# Designing a minibinder against a YybH family protein

The target is a YybH family protein from Oligoflexus, possibly a single domain of it. The site spans its N-terminal helical region, a following helix with both charged and aromatic side chains, and a neighbouring strand.

Target sequence: MDTEAIVPEFFKEHSSQAEAEIRALEYELAKAVREGDLRKIMSFYNNDVRAFDMMPPSEFINKSSYQKEAWEECFTDVFDFPVEFEQHDLRVHADGDVAYSHCLIHMKGMTIDGQLLEAWTRNTTGWQKIGGHWMIVHEHNSVPLDKENGVGLMSLAP

The binder has 74 residues in three helices.

Starting design: MTKLEKRLLEAYEAVKAKLSPSNQEVLKPVYEEALAELKEILAMYGEDPHPDLVDQFFTKVGLKAMRAVKKNNQ

The predicted pose of the binder on its target:
């Protein structure tokens, strides 16, 4: 097939089709985040997504609340765009219609009130193929804690 | 031309050389769009973006190229 010529030029050796699909989705998600394109960002999430984020509450139980209370209130309403946002050491593991990925996220941006913020976070994302499309069904963002005082370490670069 | 722009061009030319003329025509806009996106990445991150970003970019372009060729062959 003509598509066989494309594989060696663009894909990592031994990458499964599912792993390549999720890696490309991670690229598009990061691009949407850099642009602050909330509608595109939220398009990756299943309606019943469960998310553990770094700020209360302990769990977001659906896409609507995760959008409003995390993505809007803590991100798209806060920063001027574009921002820097990239996944480092991205690993993807897929089997059938289930997958997970993890990476270290670097984010750097200027707030609307002129403050430069930079952070490193740890991301784990659960994916499920639903109706032929990979959707995020779980996301977990965290930072390590300082051993002595329990304070979150938002700037600990790898 | 930066190293990554050269890499993208060389990948495009290698694939193009193995495709029918019809499929070469559908590959061209994929390359042009990819080059424009790469230039945005280079403007933000410089000429040596993190390898994971580069890998993700090339993976995305490859999938887009495969879909365009498969659609054209239908």
């Amino acid at each position: 097939m003509d598509t066989e010529a494309i594989v060696p030029e663009f894909f990592k050796e031994h990458s499964s089709q599912a792993e390549a699909e999720i890696r490309a989705l991670e690229y598009e998600l990061a691009k949407a985040v850099r642009e602050g394109d909330l509608r595109k960002i939220m398009s990756f999430y299943n309606n019943d997504v469960r998310a553990f984020d770094m700020m209360p509450p302990s769990e977001f139980i659906n896409k609507s609340s995760y959008q409003k209370e995390a993505w809007e209130e803590c991100f798209t309403d806060v920063f001027d765009f574009p921002v820097e946002f990239e996944q480092h050491d991205l690993r993807v593991h897929a089997d059938g219609d289930v997958a997970y990925s993890h990476c270290l996220i670097h984010m750097k941006g200027m707030t609307i009130d002129g403050q430069l913020l930079e952070a490193w976070t740890r991301n784990t994302t659960g994916w499920q193929k639903i109706g032929g499309h990979w959707m995020i069904v779980h996301e977990h963002n965290s930072v390590p804690l300082d051993k002595e005082n329990g304070v979150g370490l938002m700037s600990l670069a790898p | 031309m930066t190293k990554l722009e050269k890499r993208l061009l060389e990948a495009y030319e290698a694939v193009k050389a193995k495709l029918s003329p019809s499929n070469q025509e559908v590959l061209k806009p994929v390359y042009e769009e990819a080059l424009a996106e790469l230039k945005e990445i280079l403007a933000m991150y410089g000429e040596d973006p993190h390898p994971d970003l580069v890998d993700q970019f090339f993976t995305k372009v490859g999938l887009k190229a495969m879909r365009a060729v498969k659609k054209n062959n239908q």

Every structure here is computed, and every verdict on binding comes from a predicted assessment of the interface, not a measurement. Each step mutates the baseline, the best design so far. Mutations are always in the binder.

## Step 1: D52K and L63A

In helix 3, D52 lies against target H88 and hydrogen-bonds to the backbone of D89, while L63 covers target F11, A20 and E21. What follows from reversing one's charge and shortening the other?

Prediction: The variant is expected to bind far worse, and no reliable complex emerges. Lysine cannot accept hydrogen bonds as aspartate does, and alanine offers little hydrophobic surface, so either could be responsible.

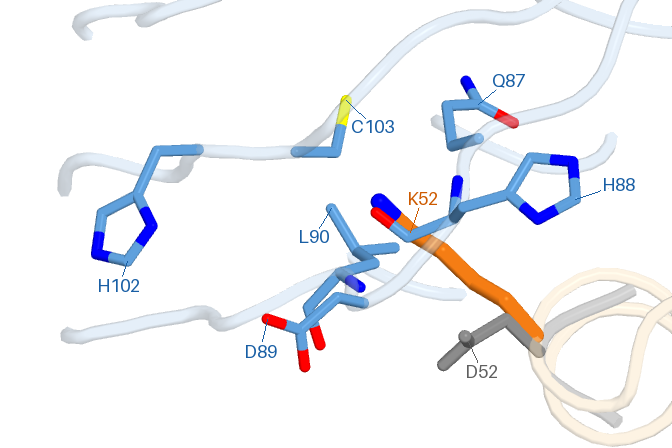
D52K, laid onto the earlier design's pose near target H88, D89 and L90, with the old side chain gray, the new one orange and target residues blue. Only one of the repeated predictions is pictured each time, with dashes for its possible hydrogen bonds; the discussion ignores those that don't recur across predictions.

## Step 2: S20N, N23Y, Q56N and T59F

Loop residue S20 grazes target D2, to which N23 hydrogen-bonds. Q56 rests on target R23, Y27 and L90, and T59 on F11, A20 and R23. How do two new aromatics and two asparagines fare?

Prediction: Computed affinity is much lower. Binder Y23 keeps the bond to target D2 and F59 adds target K12, but N20 has no stable partner. The shorter N56 bonds to target R23 while losing L90, which may weaken the centre of the interface.

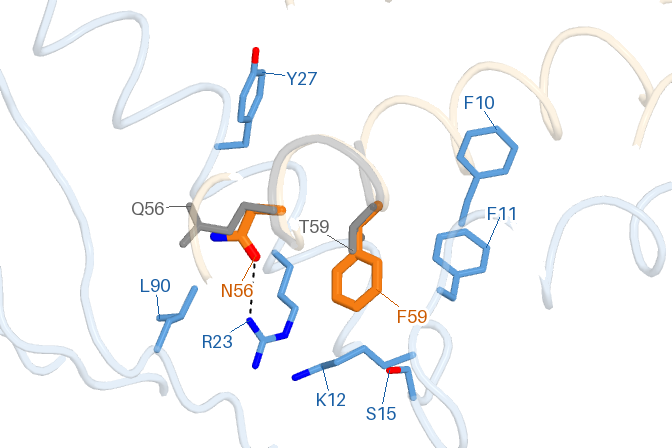
T59F and Q56N near target F11, K12, R23, Y27 and L90.

## Step 3: A11E, V15Y, G62I and N73F

In helix 1, A11 touches target F10 and V15 touches I6 and E9. In helix 3, G62 skims target I6, F10 and F11, and N73 skims M1 and D2. What do larger side chains do here?

Prediction: The design is predicted to bind far worse. I62 meets target P8, F10 and F11, but E11 and F73 find no lasting contact, and helix 1 loses target A5 and E9. Added bulk may push the target's N-terminal segment aside.

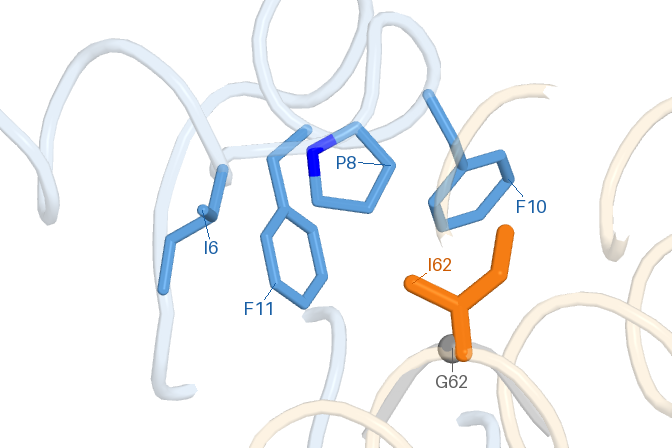
G62I near target I6, P8, F10 and F11.

## Step 4: E37M, M44A, T59I and V61E

In helix 2, E37 hydrogen-bonds to target Y27, and M44 spreads over R34 and P82 to E84. T59 sits by target F11, A20 and R23, and V61 against F10. What happens when polar and nonpolar groups are redistributed?

Prediction: Modelled affinity falls sharply, with no trustworthy binding mode. Plausible costs include the lost hydrogen bond, the missing methionine surface and a charge placed beside target F10.

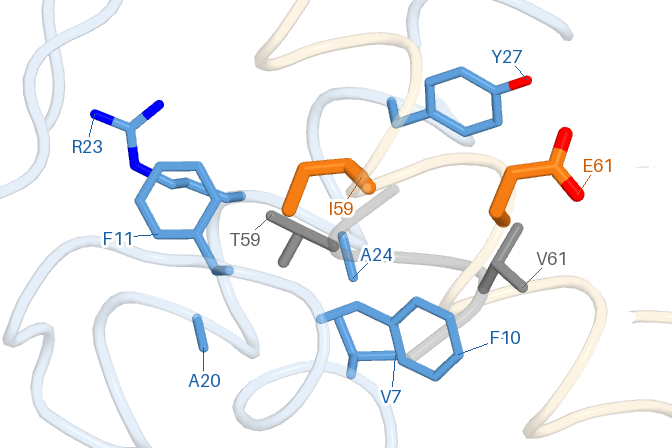
T59I and V61E near target F10, F11, A20 and R23.

## Step 5: Q56E, G62F, A65G and M66A

All lie in helix 3. Q56 contacts target R23, Y27 and L90, G62 lightly meets I6, F10 and F11, and A65 touches I6. M66 reaches target T3, I6 and F11. How does this reshaped helix perform?

Prediction: It is expected to bind much worse, and its placement is uncertain. Trimming positions 65 and 66 probably removes useful packing, while F62 may crowd the target.

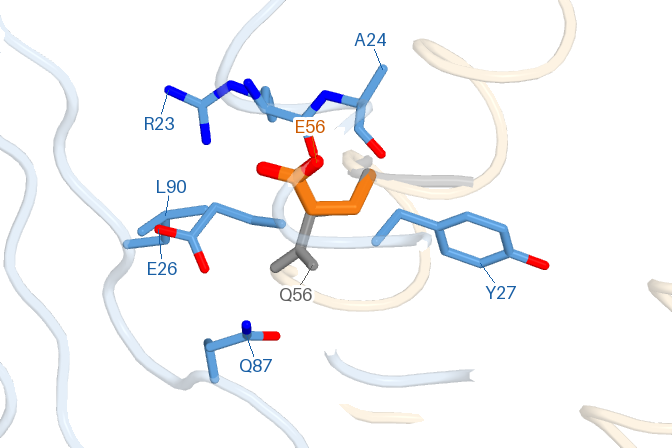
Q56E, laid onto the earlier design's pose near target R23, E26, Y27 and L90.

## Step 6: E37I and D52Y

E37 bonds to target Y27, and D52 to the backbone of target D89 beside H88. Can hydrophobic and aromatic groups stand in for these acids?

Prediction: Predicted affinity is far lower, without a dependable complex. Both carboxylates may serve as polar anchors, though their roles cannot be separated here.

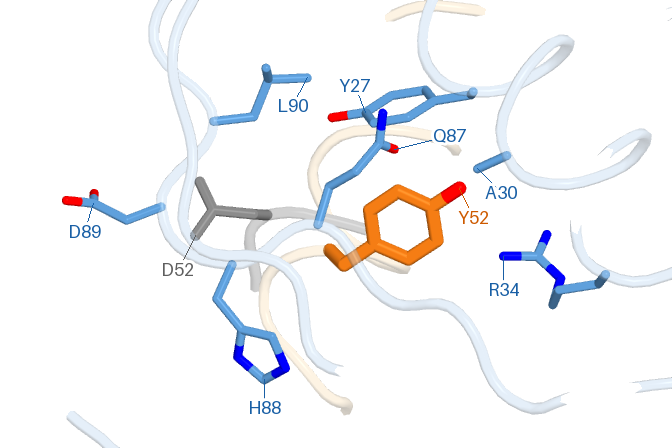
D52Y near target Q87, H88, D89 and L90.

## Step 7: N23D and M44K

Both sit in helix 2. N23 hydrogen-bonds to target D2, and M44 lies across target R34, P82, V83 and E84. What does charging them do?

Prediction: The variant is predicted to bind worse. Binder D23 gives up target D2 and only brushes M1, while K44 loses its packing and approaches target R34. Like-charge repulsion could explain both changes.

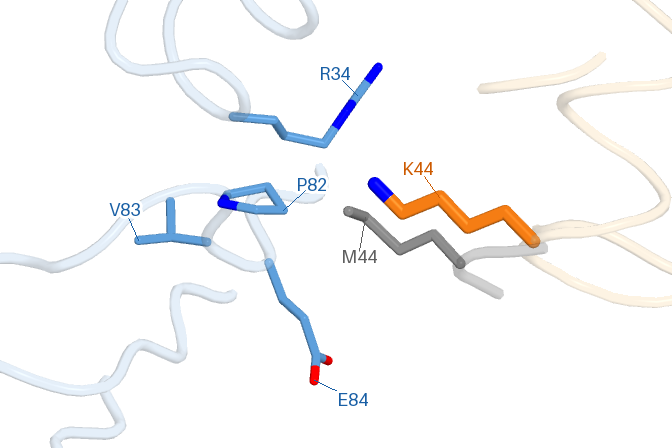
M44K near target R34, P82, V83 and E84.

## Step 8: M66Y and K70E

Late in helix 3, M66 touches target T3, I6 and F11, while K70 has no regular partner. What comes of a ring and a charge reversal?

Prediction: Computed affinity is higher, and this becomes the baseline. Y66 retains only target T3, which E70 just reaches. Elsewhere, binder S20 gains hydrogen bonds to target D2 and V15 meets target A5. The target's N-terminus may settle differently, since the mutated residues' own contacts do not explain the gain.

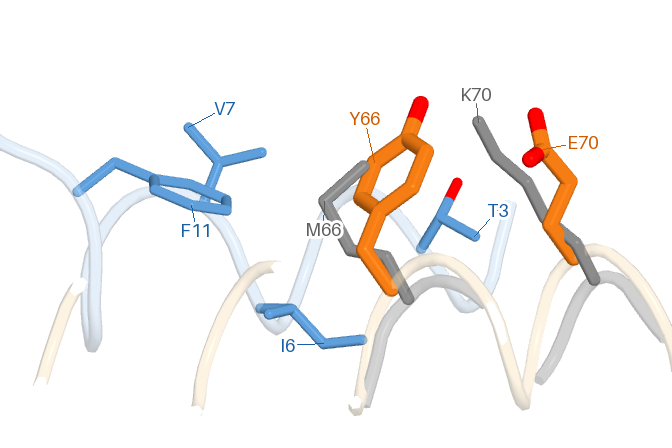
M66Y and K70E near target T3, I6, V7 and F11.

## Step 9: H50N and K60Y

Loop residue H50 rests on and hydrogen-bonds to target H88. K60 lies along target A24, Y27 and E28, forming a salt bridge with E28. How do neutral replacements compare?

Prediction: The design is predicted to bind better, so both mutations carry forward. Y60 covers the same residues without the salt bridge, perhaps offering a broader surface. N50 still touches target H88, without the hydrogen bond, and binder D52 gains a bond to the backbone of target L90. Either mutation could account for the improvement.

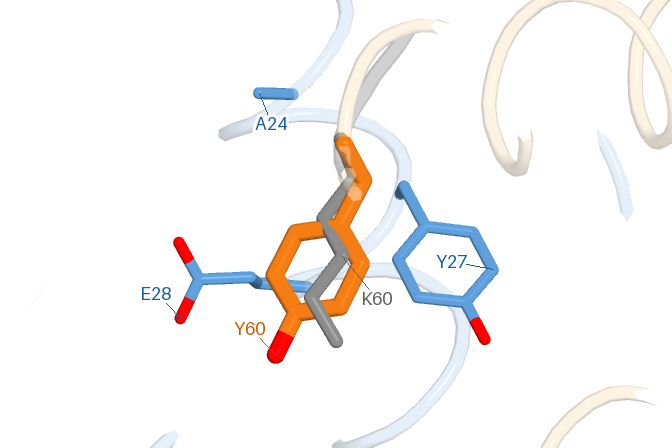
K60Y near target A24, Y27 and E28.

## Step 10: A11K, Y45K, N50H and N73K

A11 touches target F10, N50 touches H88, and N73 brushes M1 and D2. Y45, in helix 2, lies on target R34, E84 and E86, bonding to E86 and the F85 backbone. What do three lysines and the original histidine bring?

Prediction: Expected affinity drops steeply, and the model finds no convincing arrangement. Losing the ring at 45 and placing a charge beside target F10 are both likely costs.

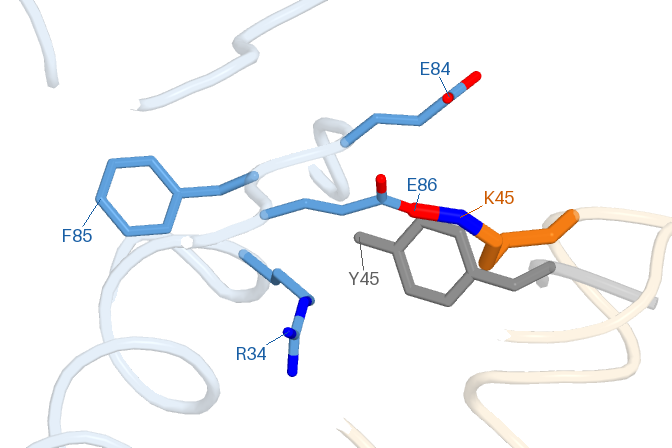
Y45K near target R34, E84, F85 and E86.

## Step 11: L53K and E70Q

At opposite ends of helix 3, L53 sits against target Y27 and E70 grazes T3. What if a charge appears at the first and disappears from the second?

Prediction: This variant is predicted to bind far worse. Q70 still grazes target T3. K53 forms a salt bridge with target E86 but nears R34, and both it and binder I41 lose target Y27. Disrupted hydrophobic packing around that ring is the likelier cause.

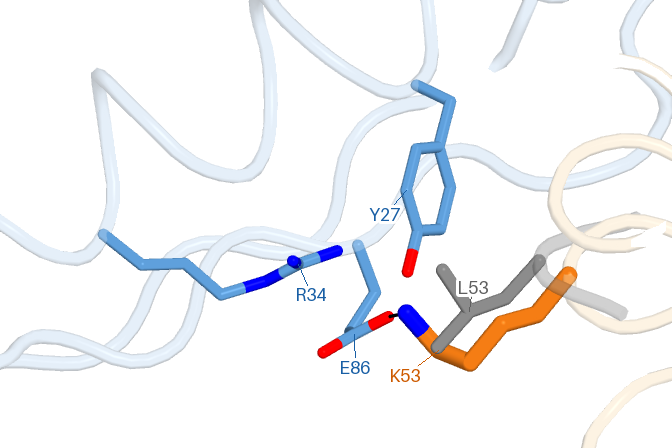
L53K near target Y27, R34 and E86.

## Step 12: V15A, E37D, Y45F and Y66M

V15 touches target A5, I6, E9 and F10, and Y66 touches T3. E37 bonds to target Y27 and lies against K31. Y45 rests on target R34, E84 and E86, bonding to F85 and E86. How do three small trims and a return to methionine fare?

Prediction: Modelled affinity rises, giving a new baseline. D37 keeps its bond and adds a salt bridge with target K31. F45 keeps its packing without the hydrogen bonds, and M66 adds target V7. A15 loses only target A5, while binder K18 gains a salt bridge with target E9 and a bond to the A5 backbone. The fit may be closer, but no single mutation can claim the credit.

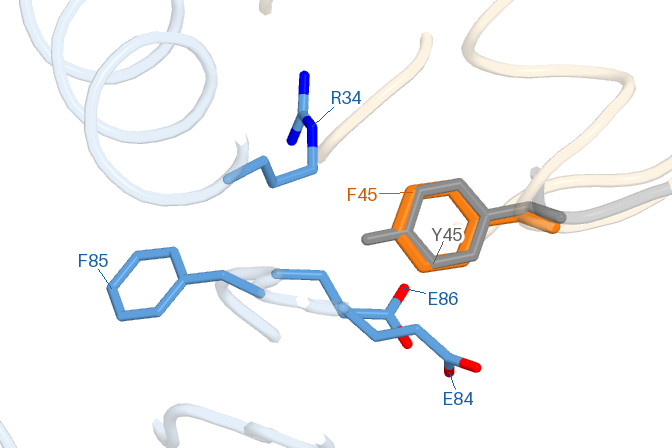
Y45F near target R34, E84, F85 and E86.

## Step 13: Q56R and G62L

Q56 now contacts target E26, Y27 and L90 and bonds to the Y27 backbone. G62 skims target V7, F10 and F11. What does extra reach achieve?

Prediction: The design is expected to bind worse. R56 bonds to target Q87 but sits near the like-charged R23. L62 meets target I6, while helix 1 loses contacts with target E9 and F10. As with isoleucine and phenylalanine, bulk at 62 may displace that segment.

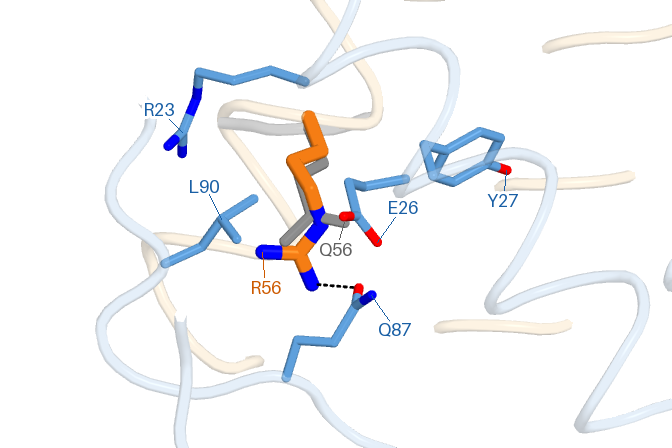
Q56R near target R23, E26, Y27, Q87 and L90.

## Step 14: F45K and Y60F

F45 lies over target R34, E84 and E86, and Y60 over A24, Y27 and E28. What results from a lysine at one and a lost hydroxyl at the other?

Prediction: Predicted affinity is lower. F60 keeps the same partners. K45 forms salt bridges with target E84 and E86 but leaves R34, and binder M44 loses target P82 and V83. Exposed ion pairs may not repay the lost ring packing.

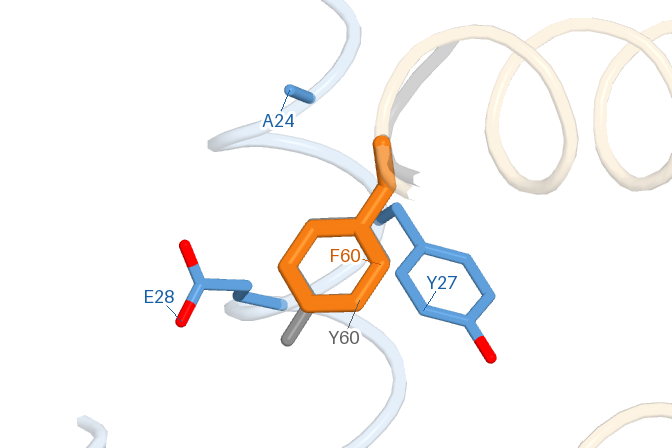
Y60F near target A24, Y27 and E28.

## Step 15: E40K and Y60K

E40, in helix 2, sits near the like-charged target E35, and Y60 covers target A24, Y27 and E28. What do lysines do beside these acidic residues?

Prediction: The variant is predicted to bind worse. K40 hardly reaches target E35. K60 regains the salt bridge with target E28, while binder Q56 loses its bond to target Y27. Together with step 9, this suggests that tyrosine suits position 60, though neither step isolates it.

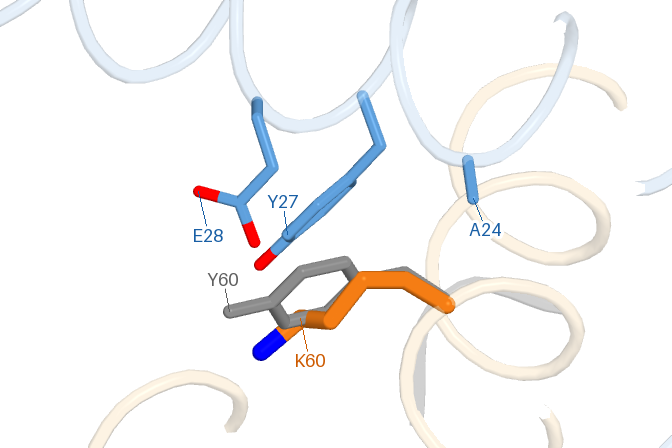
Y60K near target A24, Y27 and E28.

## Step 16: K18E, N50Q, D52Y and M66Q

K18 engages target A5 and E9, and M66 touches T3 and V7. N50 rests on target H88 and bonds to the Q87 backbone, while D52 bonds to the backbone of target D89 and L90. How does changing all of these play out?

Prediction: Computed affinity is much lower. E18 shifts to target T3 and F10, and Q66 to P8. Q50 keeps only target H88, while Y52 moves to target E86, Q87 and H88, bonding to the Q87 backbone. Losing both the salt bridge to target E9 and the aspartate's backbone bonds probably loosens the interface.

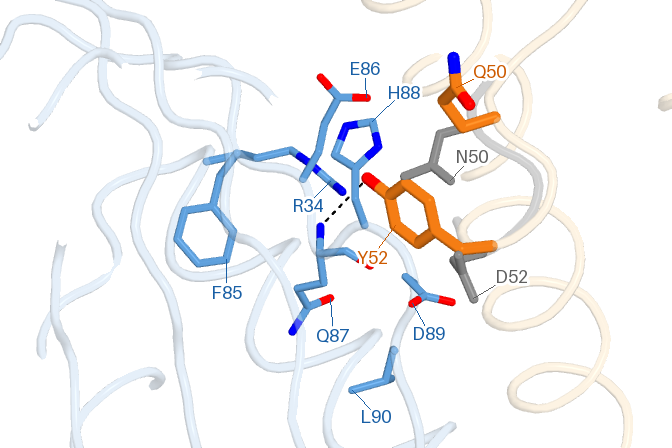
D52Y and N50Q near target E86, Q87, H88, D89 and L90.

## Step 17: D55P and F57V

Early in helix 3, D55 forms a salt bridge with target R23, and F57 lies against Y27. What do proline and valine do here?

Prediction: The design is expected to bind far worse. P55 only brushes target K12, V57 still touches Y27, and binder A15 loses target I6, E9 and F10. Proline removes the salt bridge and may distort the helix, while valine offers less surface.

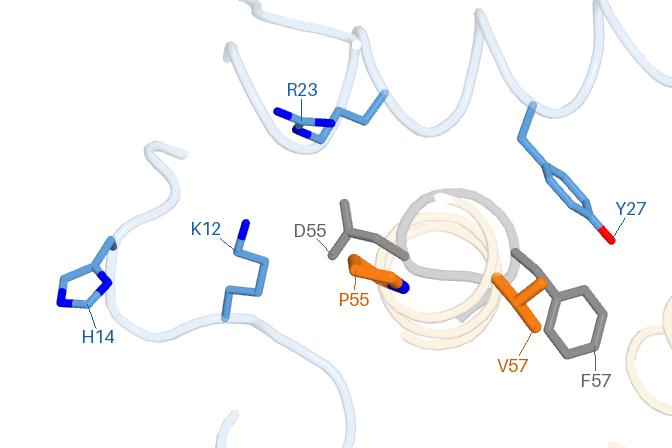
D55P and F57V near target K12, R23 and Y27.

## The final design

The best design comes from step 12. It carries V15A, E37D, Y45F, H50N, K60Y and K70E, has a confidently modelled interface, and is predicted to bind far better than the start.

Final sequence: MTKLEKRLLEAYEAAKAKLSPSNQEVLKPVYEEALADLKEILAMFGEDPNPDLVDQFFTYVGLKAMRAVEKNNQ

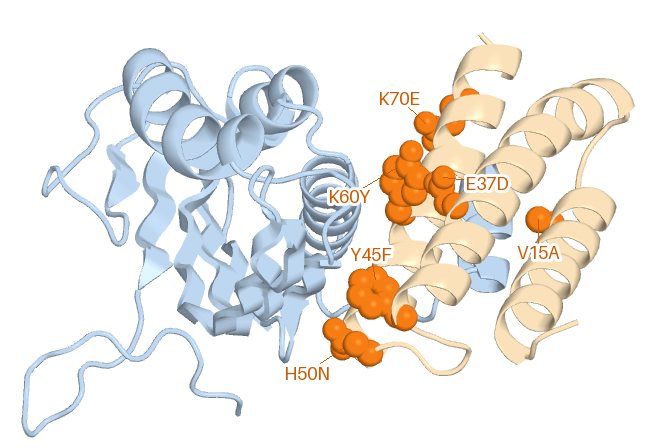
The final complex, with the target pale blue, the binder pale orange and side chains that differ from the start as orange spheres.

## What this target wants

Because mutations always come in groups, preferences at single positions remain inferences. The predictions favor hydrophobic and aromatic packing around target Y27 from binder I41, L53, F57 and Y60, with Q56 alongside. They also favor methionine at 44 and a ring at 45 over target R34 and the strand.

Around this core, the favored polar anchors are binder D37 at target Y27 and K31, N50 and D52 at the backbone from target Q87 to L90, D55 at target R23, and K18 at target E9. Near the target's N-terminal segment, small residues at binder 11, 15 and 62 appear to fit best, with V61, L63 and M66 supplying hydrophobic contact.

The predictions argue against bulk at binder 62, replacing D52, proline at 55, and lysine at 44, 45 or 53. On this surface, a new salt bridge does not seem worth the packing it displaces.